# Mutations in an antibody Fv directed at a DUF3805 protein

The target was a DUF3805 domain-containing protein from Pseudomonadota.

Target sequence: MSILETEWWSLALPPEWWAESEEESILVGDHDGVGCIEISTLHKETGEFDPVTVEQIVREESEPEQVWNAASLAEFKGLTSSYVAEDAAIREWYVARGAMLLFVTYSCEVENRGMDDAAVDEILDTLVAL

Starting Fv, numbered sequentially along each chain: VH: EVQLVESGGGLVQPGGSLRLSCEASEITLSGPKMNWVRQAPGKGLEWVSIILYNGRTYYADSVKGRFTISRDNSKNTMYLQMNSLRAEDTAVYYCARRDSSEHGDFWGQGTLVTVSS VL: QSVLTQPPSVSAAPGQKVTISCSGSSSIGITNSNSWYQQLPGTAPKLLIYDDNKRASGIPDRFSGSKSGTSATLGITGLQTGDEADYYCGTKYIFKRTIVFGGGTKLTVL

Structure prediction before any mutation:
């Protein structure tokens, strides 16, 4: 495994997975090109993200009918949802720890739904706040 | 000199369909985020849709289910398929993107869509 | 879709300063990025301010942006007759990338 390290967090990647910086996020995908993880980071200068604030953000940024469940990505706590839209299978997370809020997505073509789930879960469980 | 050029506007009856195109001259459309923004005559700007680097799309509530944004990388062209058109869709339609290496943006000059009986 | 409220018009004399407000209950929150656009008559919009307070390339420093709570403000000092235009705030949800525009403000320079 290799370590992807950003200013705010780190992630362990299996050998077949790559990472790339985009202007607003970090992309993580596998060599086979089945799907892609995207991680967006928001860090407060002061204070922390509490669960009420996270839930409010999720409500404001989601469709009213979208179903959200409690979830953790390592020490980050928050909400997760999955759905199909525009022939893509999408998993989303809003998770926070201290002053940091992450919006994490995984997307793939709908016919590949579930193929990467175990690997994605394992990768995201290696998140560490720096 | 980067140019975004919209085309495909015109007069169409309510319930009709139209497809807009946005072609870039010196930039690839396959990587950057691309937007459609519209402006009704004498009115303000309204964001319509975005397509992201990985093909993921988002829409304003006013157009969800009726409009579809897409991209053809082989032609360096973005499209907006507009179905079930209504009078309130009458507007100049702009394609736009942020310049990721410069802190500015690119807008086309717009194409007029008129939905009228 | 969220509503962003701007005053419909503002005016001031050349050389003076003006501020244009943009307010909404939730769309200028923690996960939102605010931008300001100038639209001269008969032209496409042009980016002035992005990421709440950063000037786009080539924009003079007499244009400034700020955000506090659910409000954003565009400041223009040293007004020139060429600043006469419509000004729009736009709020991008950073995570979801959807955008909401305010209704626009017509600036008249005496």
């Amino acid at each position: 495994m290799s370590i992807l390290e950003t200013e705010w967090w780190s992630l362990a990647l299996p050998p077949e997975w790559w990472a790339e910086s985009e202007e607003e996020s970090i992309l993580v995908g596998d060599h086979d090109g089945v799907g892609c993880i995207e991680i967006s980071t928001l860090h407060k200068e002061t204070g922390e993200f509490d669960p009420v604030t996270v839930e409010q953000i999720v409500r404001e940024e989601s469709e009213p009918e979208q179903v959200w469940n409690a979830a953790s990505l390592a020490e980050f706590k928050g909400l997760t949802s999955s759905y199909v839209a525009e022939d893509a299978a999408i998993r989303e997370w809003y998770v926070a720890r201290g002053a940091m809020l992450l919006f994490v997505t995984y997307s793939c073509e709908v016919e590949n739904r579930g193929m990467d789930d175990a690997a994605v879960d394992e990768i995201l469980d290696t998140l560490v706040a720096l | 000199e980067v140019q975004l050029v919209e085309s495909g506007g015109g007069l169409v009856q309510p319930g009709g369909s139209l497809r807009l195109s946005c072609e870039a001259s010196e930039i690839t459309l396959s990587g950057p985020k691309m937007n459609w923004v519209r402006q009704a005559p004498g009115k303000g700007l309204e964001w319509v849709s975005i397509i992201l680097y990985n093909g993921r799309t988002y829409y304003a509530d006013s157009v969800k289910g009726r409009f579809t944004i897409s991209r053809d990388n082989s032609k360096n062209t973005m499209y907006l398929q507009m179905n079930s058109l209504r009078a309130e869709d009458t507007a100049v339609y702009y394609c736009a993107r942020r310049d990721s290496s410069e802190h500015g943006d690119f807008w086309g000059q717009g194409t007029l869509v008129t939905v009228s009986s | 879709q969220s509503v962003l409220t701007q005053p419909p018009s503002v005016s001031a004399a050349p050389g003076q300063k003006v501020t244009i407000s943009c307010s909404g209950s939730s769309s200028i929150g923690i996960t939102n990025s605010n931008s300001w656009y100038q639209q001269l008559p008969g032209t496409a919009p042009k980016l002035l301010i992005y990421d709440d307070n950063k000037r786009a390339s080539g924009i003079p420093d007499r244009f400034s942006g700020s955000k506090s709570g659910t409000s954003a403000t565009l400041g223009i000092t040293g007004l020139q007759t060429g600043d006469e235009a419509d000004y729009y705030c736009g709020t991008k949800y950073i995570f979801k990338r959807t955008i909401v525009f305010g209704g626009g403000t017509k600036l008249t320079v005496l």

All structures and binding outcomes were computed, with no affinity measurements behind them.

## 1. VH position 56

Mutation of R to I at position 56 of VH, in CDR-H2, was predicted to weaken binding. The arginine had packed against and hydrogen-bonded to target T105, whereas isoleucine lay against target I90 and S107. A hydrogen bond from VL T31 to target E61 also disappeared, so the new packing probably did not repay the lost polar contacts. The starting design remained the current lead.

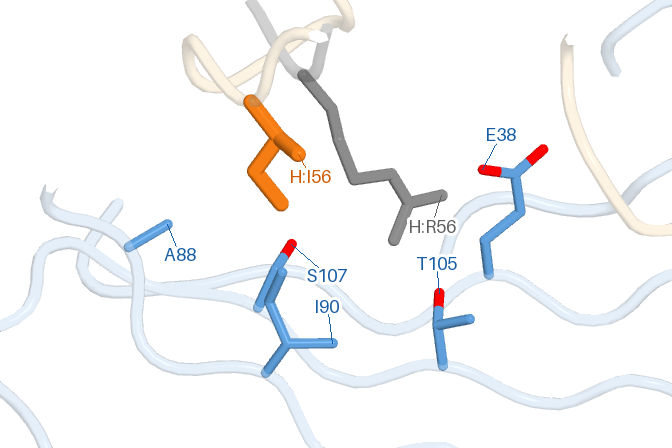
VH R to I at position 56 near target I90, T105 and S107, with the old side chain gray, the new one orange and target residues blue. Throughout, dashed lines are the polar contacts of just the one model drawn; the text follows the consensus of the predictions, so the two can differ.

## 2. VL positions 26 and 31

This CDR-L1 mutant combined S to K at position 26 with T to M at position 31, and predicted affinity fell sharply. VL S26 had grazed target E60, while VL T31 had contacted target L42 and I57 and hydrogen-bonded to E61. No reliable complex emerged to show which mutation was responsible, and neither was kept.

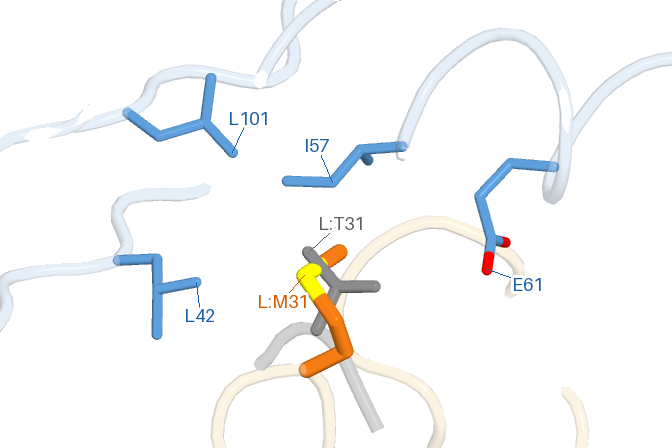
VL T to M at position 31, with target L42, I57 and E61.

## 3. VL positions 30 and 95

With I to L at position 30 and F to W at position 95 of VL, predicted affinity was far lower. VL I30 had rested on target F49, and VL F95, in CDR-L3, had occupied a largely hydrophobic pocket formed by target S40, L42, Y94, L101 and F103. Tryptophan may have been too bulky there, but the rejected double mutant gave no dependable structure to check this.

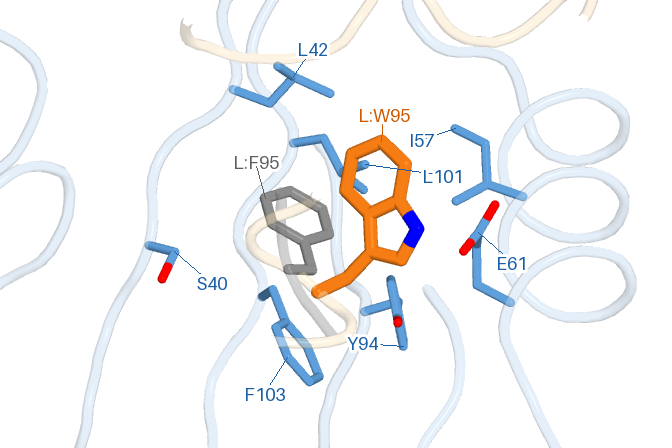
VL F to W at position 95, with target L42, Y94, L101 and F103.

## 4. VL position 95

Changing F to Y at position 95 of VL had a strongly negative predicted effect. The mutant could not be placed confidently and was dropped. Tyrosine adds only a hydroxyl, suggesting that the pocket lacked either room or a hydrogen-bonding partner for it.

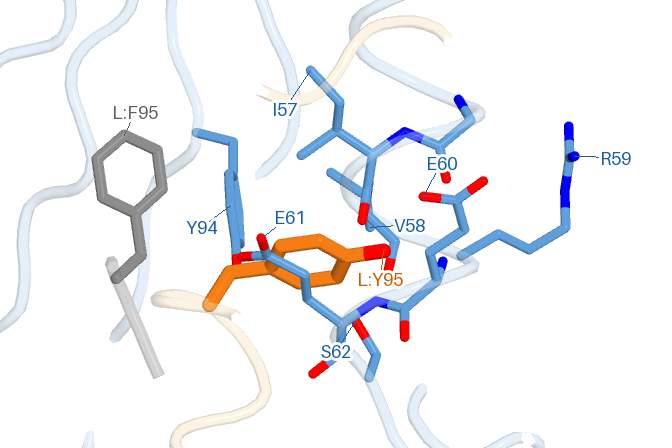
VL F to Y at position 95, overlaid on the earlier design's pose, with target I57, E61 and Y94.

## 5. VL positions 30 and 95

A mutant carrying I to G at position 30 and F to V at position 95 of VL was expected to be a weaker binder. Glycine lost the packing against target F49 and only brushed L42. Valine retained target L42 and Y94 and reached I57 and E61, but gave up S40, L101 and F103. The Fv shifted, gaining a salt bridge from VH K33 to target E38 and losing one from VH K64 to target E63. The smaller side chains probably covered the hydrophobic surface less well, and both were discarded.

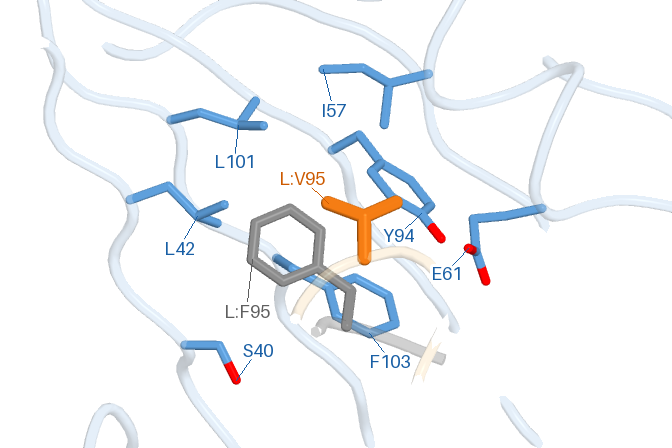
VL F to V at position 95, with target L42, I57, Y94 and F103.

## 6. VL positions 95 and 97

Predicted affinity fell steeply with F to D at position 95 and R to K at position 97 of VL. VL R97 had formed salt bridges with target E24 and E38. Lysine preserved its charge, so placing a carboxylate in the hydrophobic pocket seemed the likelier problem, although no trustworthy model separated the two. The current lead stood.

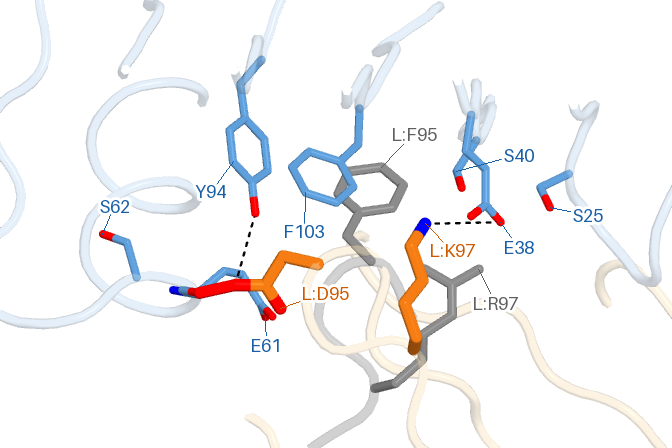
VL F to D at position 95 and R to K at position 97, with target E38, Y94 and F103.

## 7. VH position 33 and VL position 97

Together, K to N at position 33 of VH and R to N at position 97 of VL were predicted to weaken binding greatly. VH K33, in CDR-H1, had paired with target E24, and VL R97 with target E24 and E38. The new geometry was uncertain, but removing two positive charges plausibly reduced attraction to this acidic patch. Neither mutation was retained.

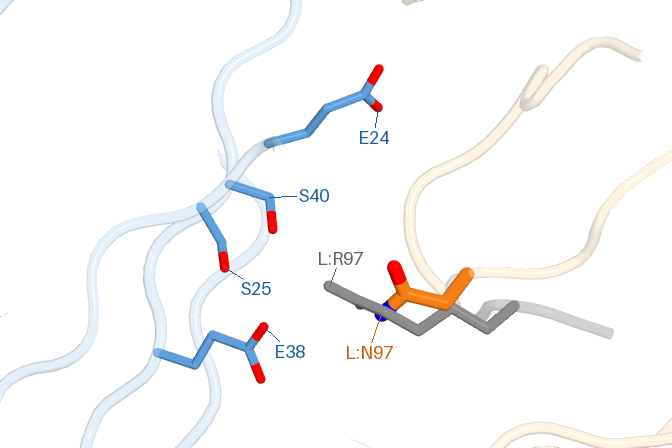
VL R to N at position 97, with target E24, S25 and E38.

## 8. VL positions 26 and 30

Combining S to R at position 26 with I to V at position 30 of VL left predicted affinity essentially unchanged. Arginine turned a marginal contact with target E60 into a salt bridge, and valine still packed against target F49. The bridge may have added little, or its benefit may have been offset by the smaller valine. The current lead was not replaced.

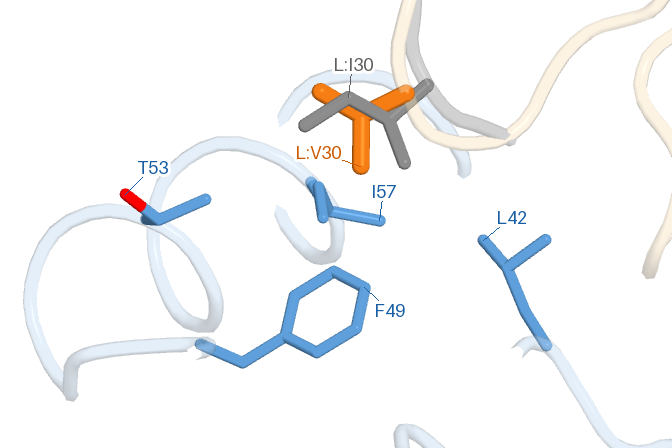
VL I to V at position 30, with target L42, F49 and I57.

## 9. VH position 56 and VL position 30

The mutant with R to Y at position 56 of VH and I to F at position 30 of VL was expected to be a much weaker binder. The original residues had contacted target T105 and F49, respectively. Lost charge or added aromatic bulk could have been responsible, but no credible binding mode was found, and the pair was set aside.

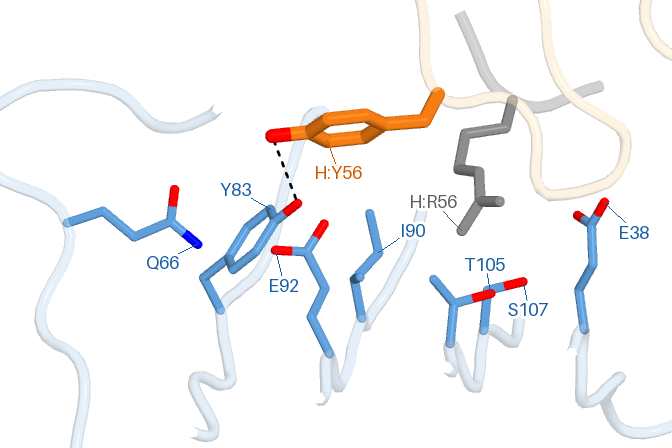
VH R to Y at position 56, with target E38, I90 and T105.

## 10. VH position 54

Predicted affinity rose on mutation of N to L at position 54 of VH. This CDR-H2 asparagine had only skimmed target S107, whereas leucine packed against target C36. Exchanging an underused polar group for a nonpolar contact probably explained the gain. The mutant became the current lead.

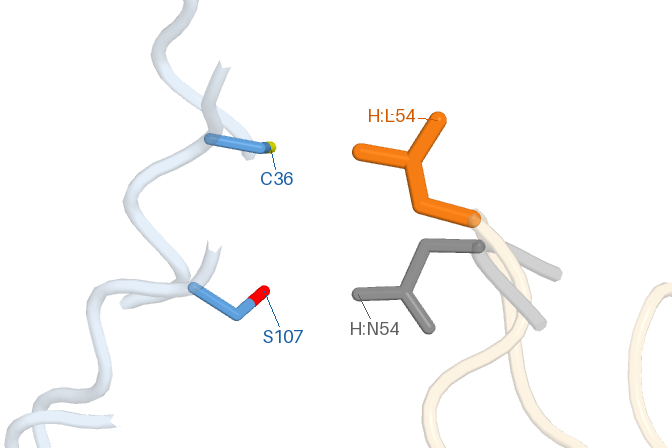
VH N to L at position 54, with target C36 and S107.

## 11. VH position 58

The predicted effect of Y to D at position 58 of VH was negative. The CDR-H2 tyrosine had lightly touched target E92 and F103, while aspartate found no stable partner. VL R97 gained a hydrogen bond to target S40, but VH K33 lost the salt bridge it made with target E23 in the current lead. Added negative charge probably suited this acidic surface poorly, and the mutation was dropped.

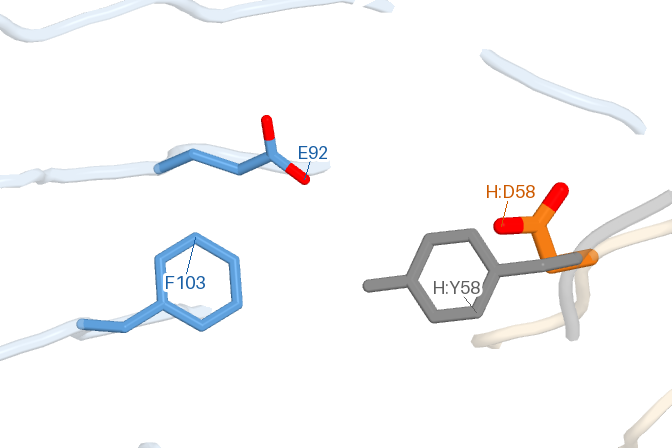
VH Y to D at position 58, with target E92 and F103.

## 12. VL position 95

Introduced into the current lead containing VH L54, F to Y at position 95 of VL was predicted to weaken binding severely. Phenylalanine had occupied the same pocket as before, and tyrosine again yielded no reliable complex. The gain in VH evidently did not offset the hydroxyl's cost, so VL F95 stayed.

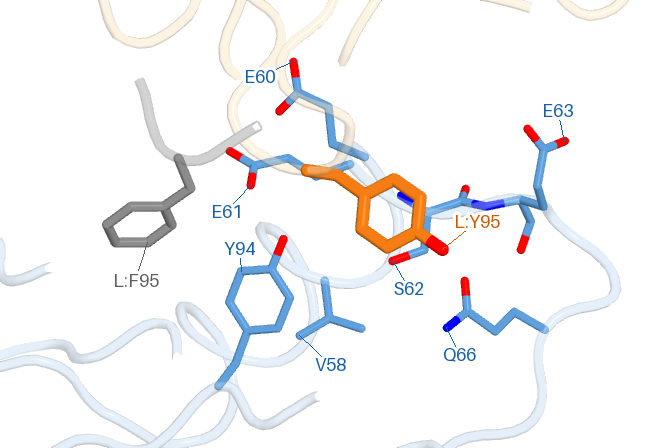
VL F to Y at position 95, overlaid on the earlier design's pose, with target E61, S62 and Y94.

## 13. VL position 96

Predicted affinity was much lower with K to T at position 96 of VL. This CDR-L3 lysine had packed against target F103 and hydrogen-bonded to the backbone of target E61. Short, uncharged threonine probably could not do both, although its own contacts could not be established. The lysine was retained.

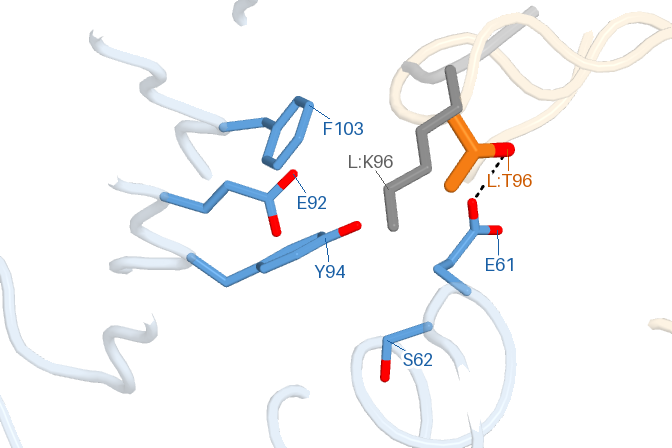
VL K to T at position 96, with target E61, E92 and F103.

## 14. VH position 32 and VL position 94

Pairing P to V at position 32 of VH with I to L at position 94 of VL lowered predicted affinity. Neither residue at the VH site engaged the target steadily. VL I94 had grazed target E24 and L42, whereas leucine met target I57 and E61 as the Fv moved. VL F95 and K96 gained backbone hydrogen bonds to target E61, but VH R56 lost a salt bridge to target E38, and VL T31 lost its packing against target L42 and I57. The losses apparently outweighed the gains, and the current lead stood.

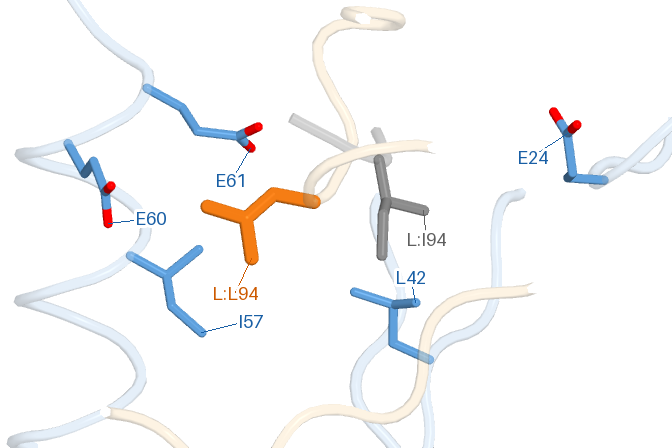
VL I to L at position 94, with target E24, L42, I57 and E61.

## 15. VH position 53 and VL position 31

A mutant with Y to K at position 53 of VH and T to L at position 31 of VL was expected to be a stronger binder. VH Y53 had rested against target L27, whereas the lysine made a backbone hydrogen bond with target E22. VL L31 kept the contact with target I57 but not those with L42 and E61.

The Fv repositioned, bringing VH L52 against target E22 and VH K33 against target E23. VH L54 left target C36 and gained a backbone hydrogen bond with E22, while VH K64 lost its bridge to target E63. Closer engagement of the acidic stretch, perhaps helped by the added positive charge, was a plausible explanation, though neither mutation was tested alone. Both entered the current lead.

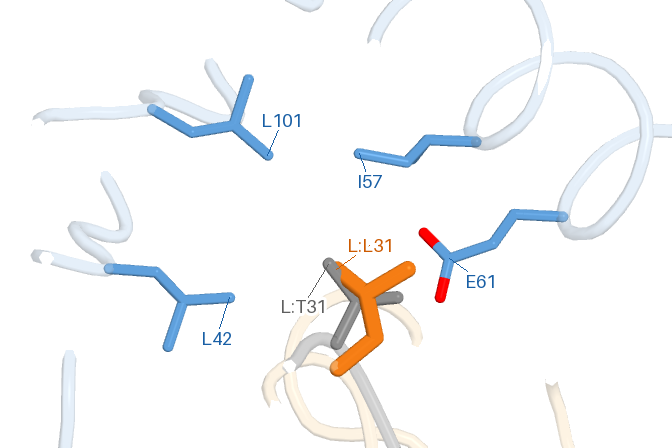
VL T to L at position 31, with target L42, I57 and E61.

## 16. VL position 94

With I to L at position 94 of VL as the sole mutation, predicted affinity fell. The faint contacts with target E24 and L42 gave way to no consistent contact, and VL I28 lost its packing against target Q56. Isoleucine may therefore have mattered indirectly, by supporting loop shape, and it was kept.

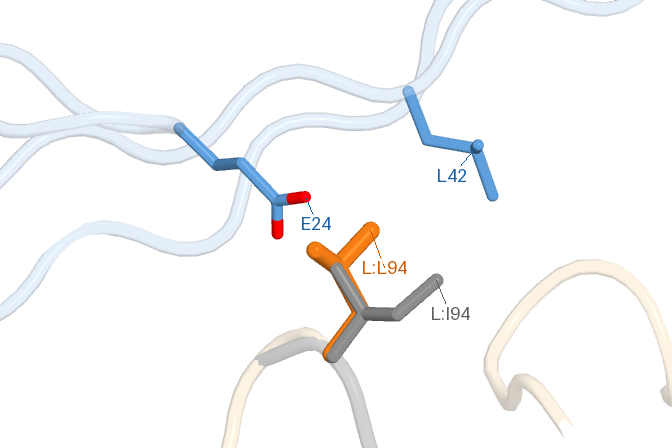
VL I to L at position 94, with target E24 and L42.

## 17. VH position 32 and VL position 93

For P to Y at position 32 of VH plus Y to K at position 93 of VL, the predicted effect was negative. The VH site still made no stable contact, and the VL site still only brushed target E61. VH K33 and VL R97 gained salt bridges to target E24, but VH L52, K53 and L54 lost packing or backbone hydrogen bonds with target E22. The proline may have helped position the VH loops, although it was never mutated alone. The mutant was rejected.

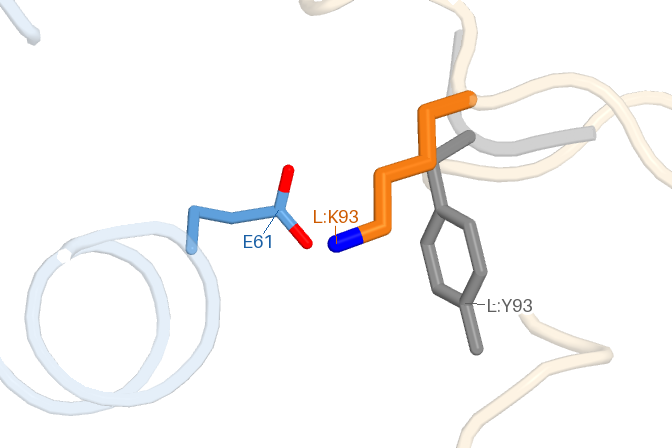
VL Y to K at position 93, with target E61.

## Final design and target preferences

Mutant 15 was the best design, with far higher predicted affinity than the start. It carried Y to K at position 53 and N to L at position 54 of VH, and T to L at position 31 of VL.

Final Fv: VH: EVQLVESGGGLVQPGGSLRLSCEASEITLSGPKMNWVRQAPGKGLEWVSIILKLGRTYYADSVKGRFTISRDNSKNTMYLQMNSLRAEDTAVYYCARRDSSEHGDFWGQGTLVTVSS VL: QSVLTQPPSVSAAPGQKVTISCSGSSSIGILNSNSWYQQLPGTAPKLLIYDDNKRASGIPDRFSGSKSGTSATLGITGLQTGDEADYYCGTKYIFKRTIVFGGGTKLTVL

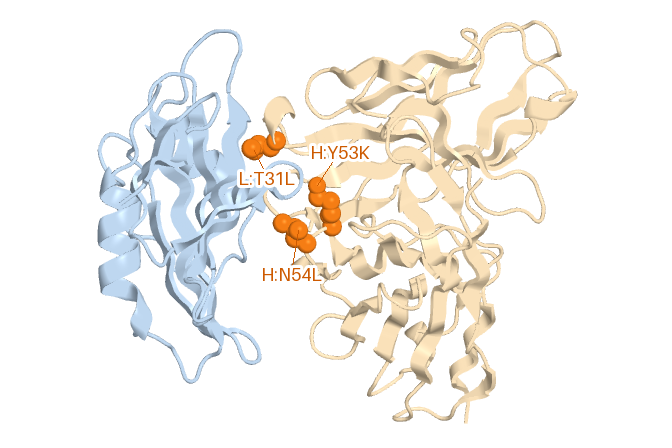
The final complex, with the target pale blue, the Fv pale orange and side chains differing from the start as orange spheres.

The predictions favored a hydrophobic anchor surrounded by basic residues. Phenylalanine at VL 95 suited the pocket lined by target L42, Y94, L101 and F103. Beside it, the long side chain of VL K96 packed against target F103 and paired with E92. VL R97 and VH R56 bridged to target E38, VL K92 to target E24, and VH K33 to target E23.

In CDR-H2, the favored arrangement placed VH L54 against target E20, E22 and L27, with VH K53 and L54 making backbone hydrogen bonds to target E22. In CDR-L1, aliphatic residues at VL 28, 30 and 31 covered the surface around target F49 and I57.

The predictions argued against tyrosine at VL 95, threonine at VL 96, isoleucine at VH 56, aspartate at VH 58 and leucine at VL 94. Other replacements of VL F95, and those of VL R97, VH K33 and VH P32, also fared poorly, but were seen only in double mutants.